# Substitutions in a minibinder against an AraC/XylS-type protein

The target is the HTH araC/xylS-type domain-containing protein from Formimonas warabiya.

Target sequence: MLNEQEPEVTAKIYPAQFGQLMKDENQDTGKVTMVNRVQAAVKFSNPSMRENIDQAMRFMEQNYPKDIKLGDVARQIYYSPCYFSRVFKELRGCSFRQYLTEIRMAQARRLLLHSDLHISEIAQRVGYHDVHYFINVFKQWEGCTPRGYRKTQRHRKI

Starting binder sequence: SNMTLKEIRQFMLDTADQIAPYIEPKLIKELKKKIREKDLGEWTLKDLYKVVNIIRSLLQKLKNAKPQLDKEGIAQTIFNVLAIVAE

All structures and binding outcomes here are predicted from models of the target–binder complex, not measured.

## Candidate 1: leucine 69 to isoleucine, glutamine 76 to tyrosine

Both substitutions fall in the binder's fourth helix. The parent, meaning the best design so far, is the starting binder. It cannot be placed reliably on the target, so neither old residue has an identifiable partner.

The calculation disfavors this candidate. Its placement is also uncertain, leaving no contacts to explain the decline.

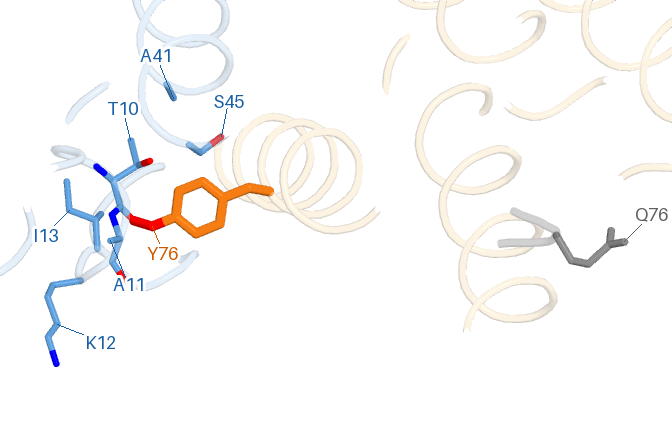
Glutamine 76 to tyrosine near target Lys12, Ala41 and Ser45, with the old binder overlaid on the new pose, the old side chain gray, the new one orange and target residues blue. Here and below, any dashes link polar atoms that lie close in one sampled model; the discussion ignores those that don't recur across predictions.

## Candidate 2: leucine 69 to aspartate, glutamate 87 to aspartate

One substitution puts a negative charge in helix 4, and the other shortens the binder's last side chain. Neither old residue has a dependable contact.

The calculation is essentially indifferent. No clear binding mode emerges, and the parent stays.

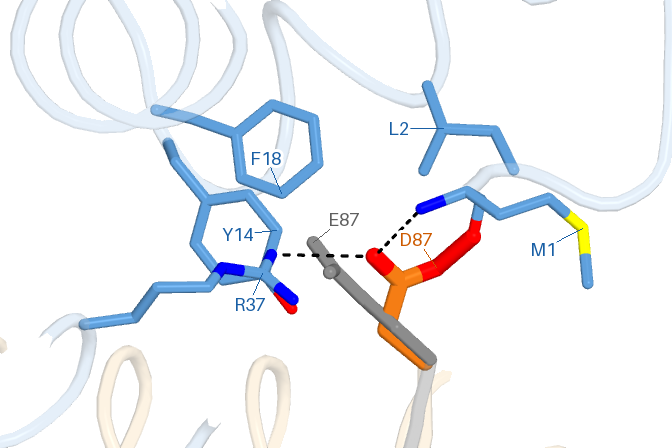
Glutamate 87 to aspartate, overlaid near target Tyr14, Phe18 and Arg37.

## Candidate 3: aspartate 47 to phenylalanine, glutamate 72 to tyrosine

Aromatic rings replace acidic side chains in binder helices 3 and 4, where contacts are still undefined.

This pair is disfavored by the calculation and dropped. The extra hydrophobic surface does not settle the binder in place, and the cause of the decline is unclear.

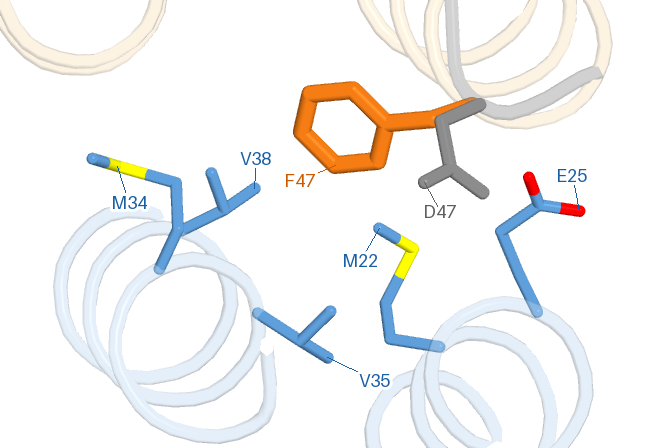
Aspartate 47 to phenylalanine, overlaid near target Met34, Val35 and Val38.

## Candidate 4: glutamate 24 to aspartate, tryptophan 43 to tyrosine, isoleucine 54 to tyrosine

Two binder loop residues shrink, while position 54 in helix 3 gains a ring. None of the three has an established partner in the parent.

The candidate is neither favored nor disfavored. Its position on the target remains unresolved, and nothing is carried forward.

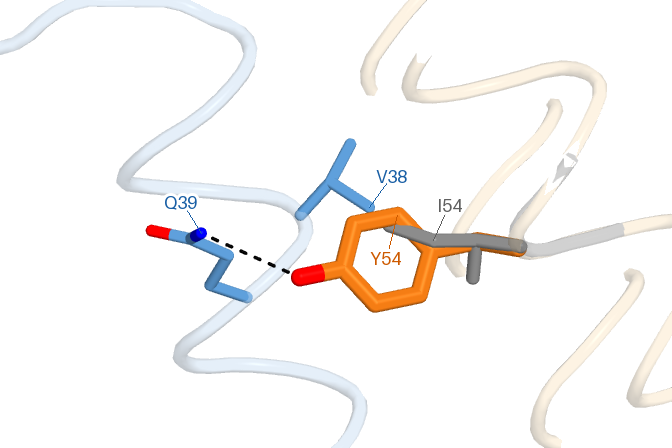
Isoleucine 54 to tyrosine, overlaid near target Val38 and Gln39.

## Candidate 5: threonine 44 to tryptophan, isoleucine 54 to tyrosine, leucine 69 to tyrosine, aspartate 70 to valine

Three aromatic side chains enter the binder, in a loop and in helices 3 and 4, and helix 4 loses a charge. The old residues have no assignable contacts.

The calculation disfavors the set, so the parent stands. Without a trustworthy arrangement, no single substitution can be blamed.

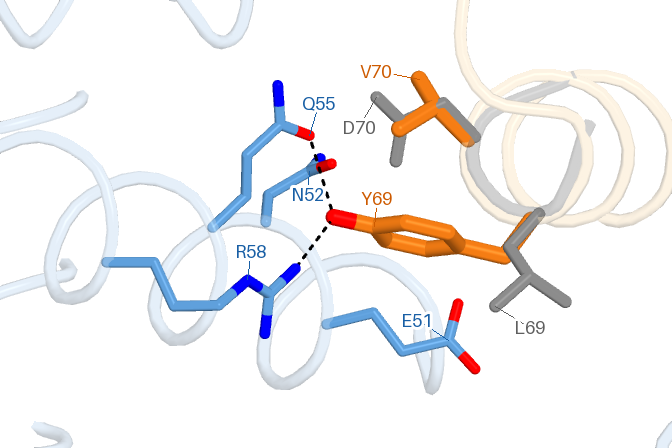
Leucine 69 to tyrosine and aspartate 70 to valine, overlaid near target Glu51, Asn52, Gln55 and Arg58.

## Candidate 6: tryptophan 43 to tyrosine, threonine 44 to proline, leucine 69 to phenylalanine, threonine 77 to valine

Two substitutions alter the binder loop before helix 3, and two make helix 4 more aromatic or less polar. What the old residues touch is again unknown.

The calculation finds little difference. The binder still lacks a definite placement, and the set is not kept.

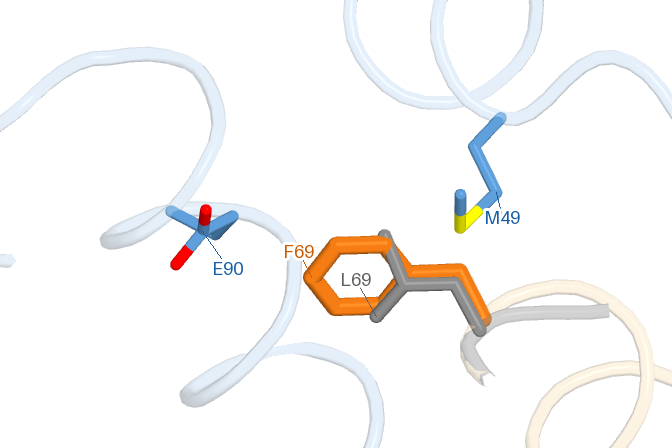
Leucine 69 to phenylalanine, overlaid near target Met49 and Glu90.

## Candidate 7: leucine 27 to glutamate, tryptophan 43 to tyrosine, threonine 77 to valine, asparagine 80 to alanine

Binder helix 2 gains a charge, loop residue 43 shrinks, and helix 4 loses two polar groups. None of the old residues has a reliable contact.

This candidate is favored by the calculation and becomes the parent, now with a credible binding mode. Binder Glu27 hydrogen-bonds to target Ser80 and the backbone of target Cys82, and also rests against Cys82. Binder Tyr43 lies against target Met34, binder Val77 meets target Val42, and binder Ala80 grazes target Tyr78.

A carboxylate accepts hydrogen bonds that leucine cannot, which may help fix the orientation. Tyr43 and Val77 appeared together in candidate 6 without benefit, hinting that Glu27 or Ala80 matters, but no substitution is isolated.

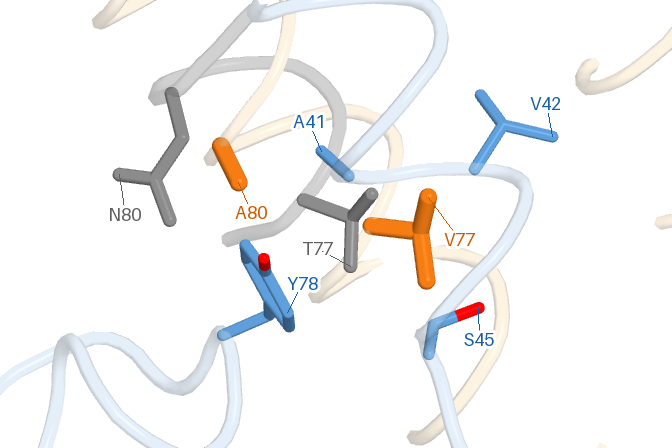
Threonine 77 to valine and asparagine 80 to alanine, with target Ala41, Val42, Ser45 and Tyr78.

## Candidate 8: threonine 44 to serine, leucine 69 to valine

Binder loop residue Thr44 has no persistent contact with the target, while Leu69 in helix 4 lies against target Met49.

The calculation favors the pair, and both are kept. Ser44 makes no lasting contact either, and Val69 still reaches target Met49, so a smaller hydrophobic group seems sufficient there. Elsewhere, binder Val77 loses its contact with target Val42. These contacts do not explain the gain.

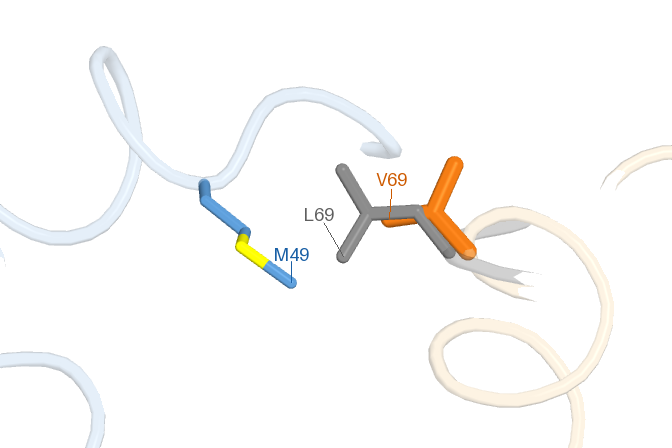
Leucine 69 to valine, with target Met49.

## Candidate 9: isoleucine 23 to methionine

Ile23 sits in the binder loop before helix 2 and does not consistently touch the target.

Methionine is favored by the calculation and joins the parent. It just brushes target Ser80. A longer, more flexible side chain may fit the edge of the interface better, though so faint a contact is a weak explanation.

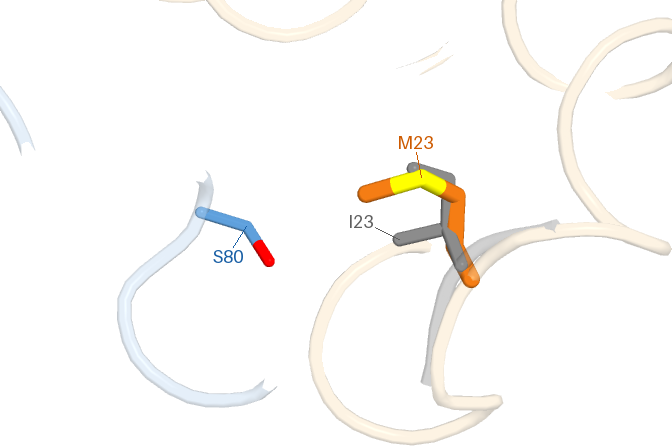
Isoleucine 23 to methionine, with target Ser80.

## Candidate 10: methionine 12 to leucine, glutamine 68 to glutamate, glutamine 76 to histidine, alanine 80 to asparagine

Binder Met12 in helix 1 and Gln68 in helix 4 have no steady partners on the target. Also in helix 4, Gln76 nestles against target Tyr79 and Tyr83 and hydrogen-bonds to the side chain and backbone of target Ser80. Binder Ala80 rests on target Tyr78.

The calculation strongly disfavors this candidate, and it is discarded. Leu12 and Glu68 remain without partners. His76 keeps the tyrosine contacts and hydrogen-bonds to the target backbone at Tyr78 and Ser80, but loses the bond to the serine's side chain. Asn80 trades packing for a bond to the target Tyr78 backbone.

The whole binder shifts, gaining contacts with target Val42, Ser45 and Pro47. Meanwhile binder Glu24 leaves target Cys82, binder Glu27 loses its bond to the Cys82 backbone, and binder Phe79 leaves target Ser80. Disruption of this patch plausibly outweighs the new contacts, though the responsible substitution is uncertain.

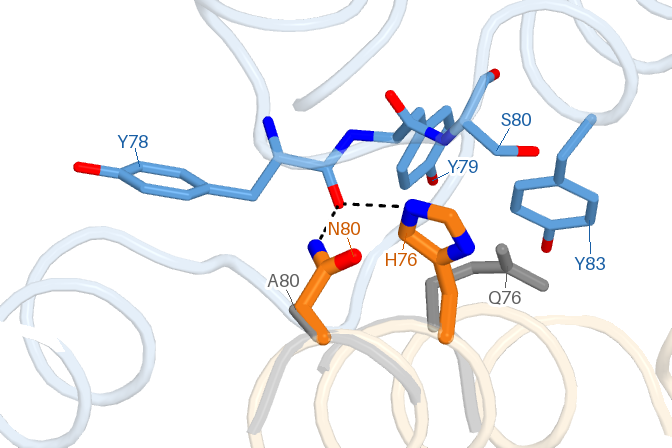
Glutamine 76 to histidine and alanine 80 to asparagine, overlaid near target Tyr78, Tyr79, Ser80 and Tyr83.

## Candidate 11: glutamate 24 to aspartate

Binder loop residue Glu24 leans on target Cys82. Aspartate has the same charge and is one carbon shorter.

The calculation shows no real preference, so glutamate stays. Asp24 preserves the contact, suggesting that the exact length matters little. A hydrogen bond between binder Glu72 and target Tyr83 disappears without evident cost.

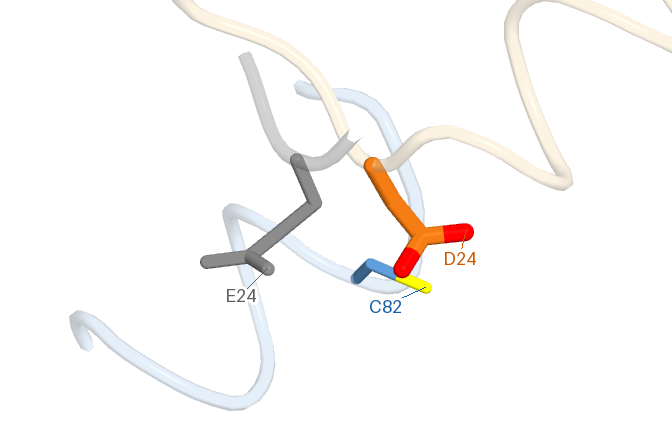
Glutamate 24 to aspartate, with target Cys82.

## Candidate 12: isoleucine 54 to tyrosine, serine 57 to lysine, proline 67 to serine

In binder helix 3, Ile54 touches target Val38. Neither Ser57 in that helix nor Pro67 in the following loop engages the target steadily.

Favored by the calculation, all three pass into the parent. Tyr54 spreads across target Val38, Gln39 and Val42, while Lys57 and Ser67 form no stable contacts. The ring's broader coverage of this helix is the likeliest reason, although the other two could act indirectly. Tyr54 did not rescue candidates 4 or 5, so any benefit probably depends on an already well-placed binder.

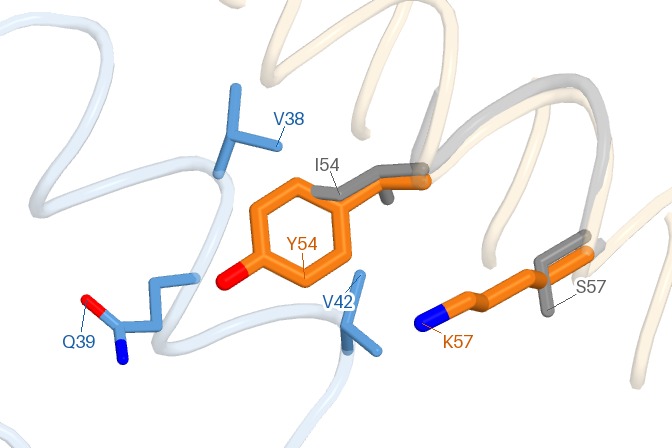
Isoleucine 54 to tyrosine and serine 57 to lysine, with target Val38, Gln39 and Val42.

## Candidate 13: alanine 83 to serine

Ala83, late in binder helix 4, has no regular contact with the target.

The calculation treats the two about equally, and alanine is retained. Ser83 finds no partner either, so the added hydroxyl appears merely tolerated.

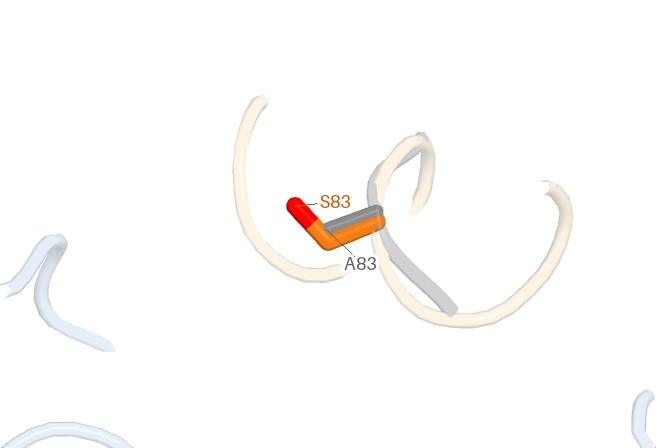
Alanine 83 to serine, with no target residue near enough to draw.

## Candidate 14: isoleucine 28 to methionine

Ile28 follows Glu27 in binder helix 2 and makes no sustained contact with the target.

This substitution is heavily disfavored by the calculation and is not kept. Met28 does not engage the target either, yet binder Ile84 loses its contact with target Met34. Isoleucine may support the binder's own helix packing, but the interface contacts alone do not account for so large an effect.

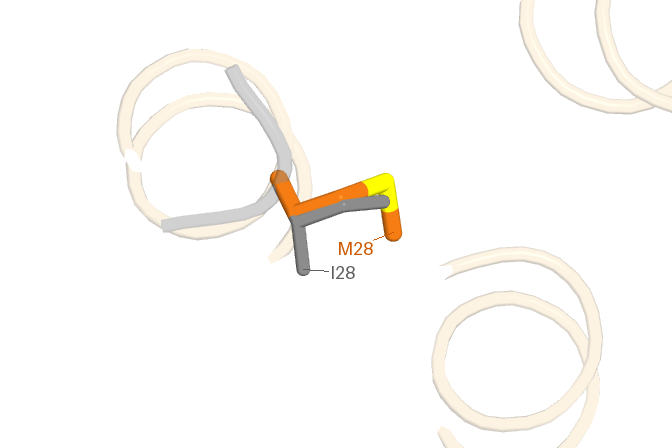
Isoleucine 28 to methionine, with no target residue within drawing range.

## Candidate 15: tyrosine 54 to isoleucine, lysine 61 to glutamate, alanine 80 to asparagine

Binder Tyr54 covers target Val38, Gln39 and Val42, and binder Ala80 sits against target Tyr78. Lys61 in helix 3 has no consistent partner.

The calculation disfavors the trio by a wide margin, and the parent remains. The binder can no longer be placed with confidence. Earlier parents were well placed with Ile54, so that reversal alone seems an unlikely cause. Asn80 is suspect because it also appears in candidate 10, perhaps being too large or polar beside target Tyr78. The charge reversal at binder position 61 cannot be excluded.

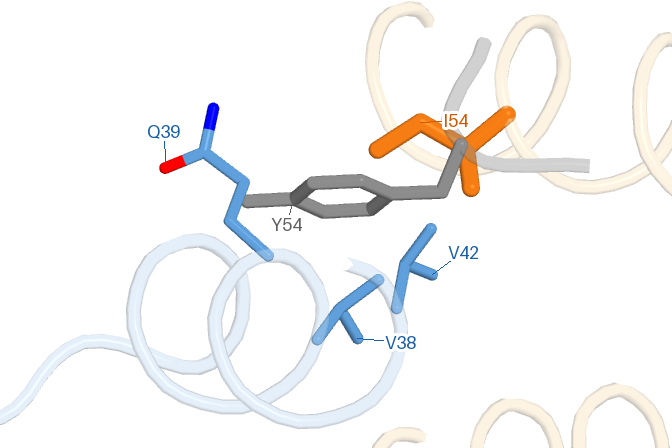
Tyrosine 54 to isoleucine, with target Val38, Gln39 and Val42.

## Candidate 16: glutamate 24 to aspartate, tyrosine 43 to phenylalanine, isoleucine 84 to alanine

From the binder's loops, Glu24 touches target Cys82 and Tyr43 touches target Met34. Ile84 in helix 4 fits against target Met34, Arg37 and Val38.

The set is sharply disfavored by the calculation and dropped, and the defined binding mode is lost. Asp24 alone made little difference in candidate 11, which points toward the other two. Alanine probably leaves a gap where isoleucine bridged three target residues, though losing the Tyr43 hydroxyl may also contribute.

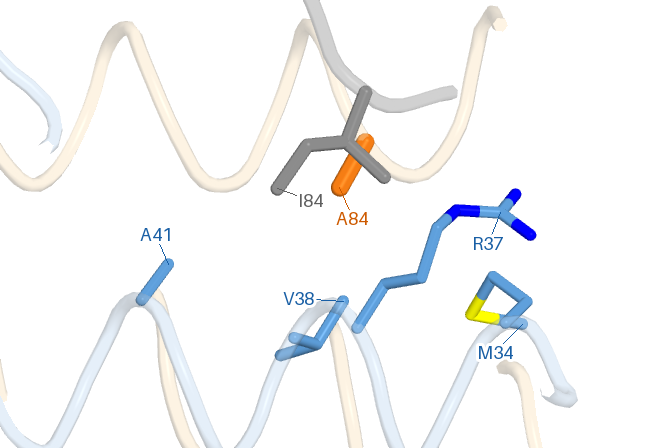
Isoleucine 84 to alanine, with target Met34, Arg37, Val38 and Ala41.

## The resulting design

The best design is candidate 12, which includes the substitutions from candidates 7, 8 and 9. The calculation favors it greatly over the starting binder and models its interface with confidence.

Final binder sequence: SNMTLKEIRQFMLDTADQIAPYMEPKEIKELKKKIREKDLGEYSLKDLYKVVNYIRKLLQKLKNAKSQVDKEGIAQVIFAVLAIVAE

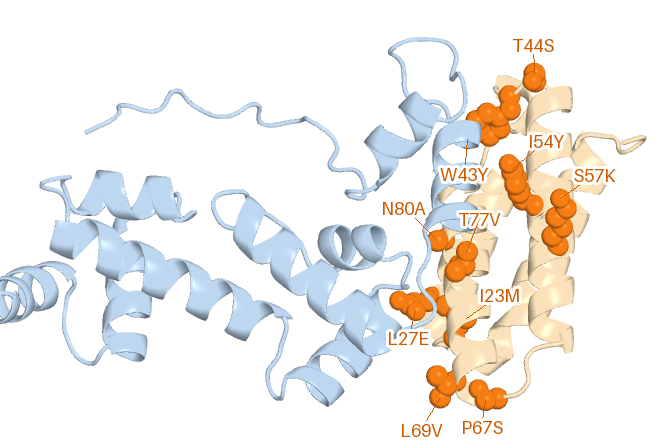
The final complex, with the target pale blue, the binder pale orange and side chains that differ from the start as orange spheres.

## What this target wants from a binder

The predictions favor hydrophobic coverage of the target helix carrying Met34, Val38 and Val42. Binder Tyr43, Val51, Ile84 and Val85 gather around Met34, while Val51, Tyr54, Val81 and Ile84 cover Val38. The favored design has a broad aromatic ring at position 54, reaching target Val42, and a substantial aliphatic side chain at 84.

Around target Ser80, the predictions favor hydrogen-bonding side chains, supplied by binder Glu27 and Gln76. Beside them, a small alanine at binder position 80 rests on target Tyr78, and either acidic residue serves at position 24 against target Cys82. Binder Glu72 and Glu87 form modeled salt bridges with target Arg86 and Arg37, respectively, though their contributions are not isolated.

The predictions argue against methionine at binder position 28, even though that site lies off the interface. With less certainty, since they came in combinations, they also discourage asparagine at 80, histidine at 76 and alanine at 84. Adding aromatic bulk before the binder has a defined placement brings no predicted benefit in these candidates.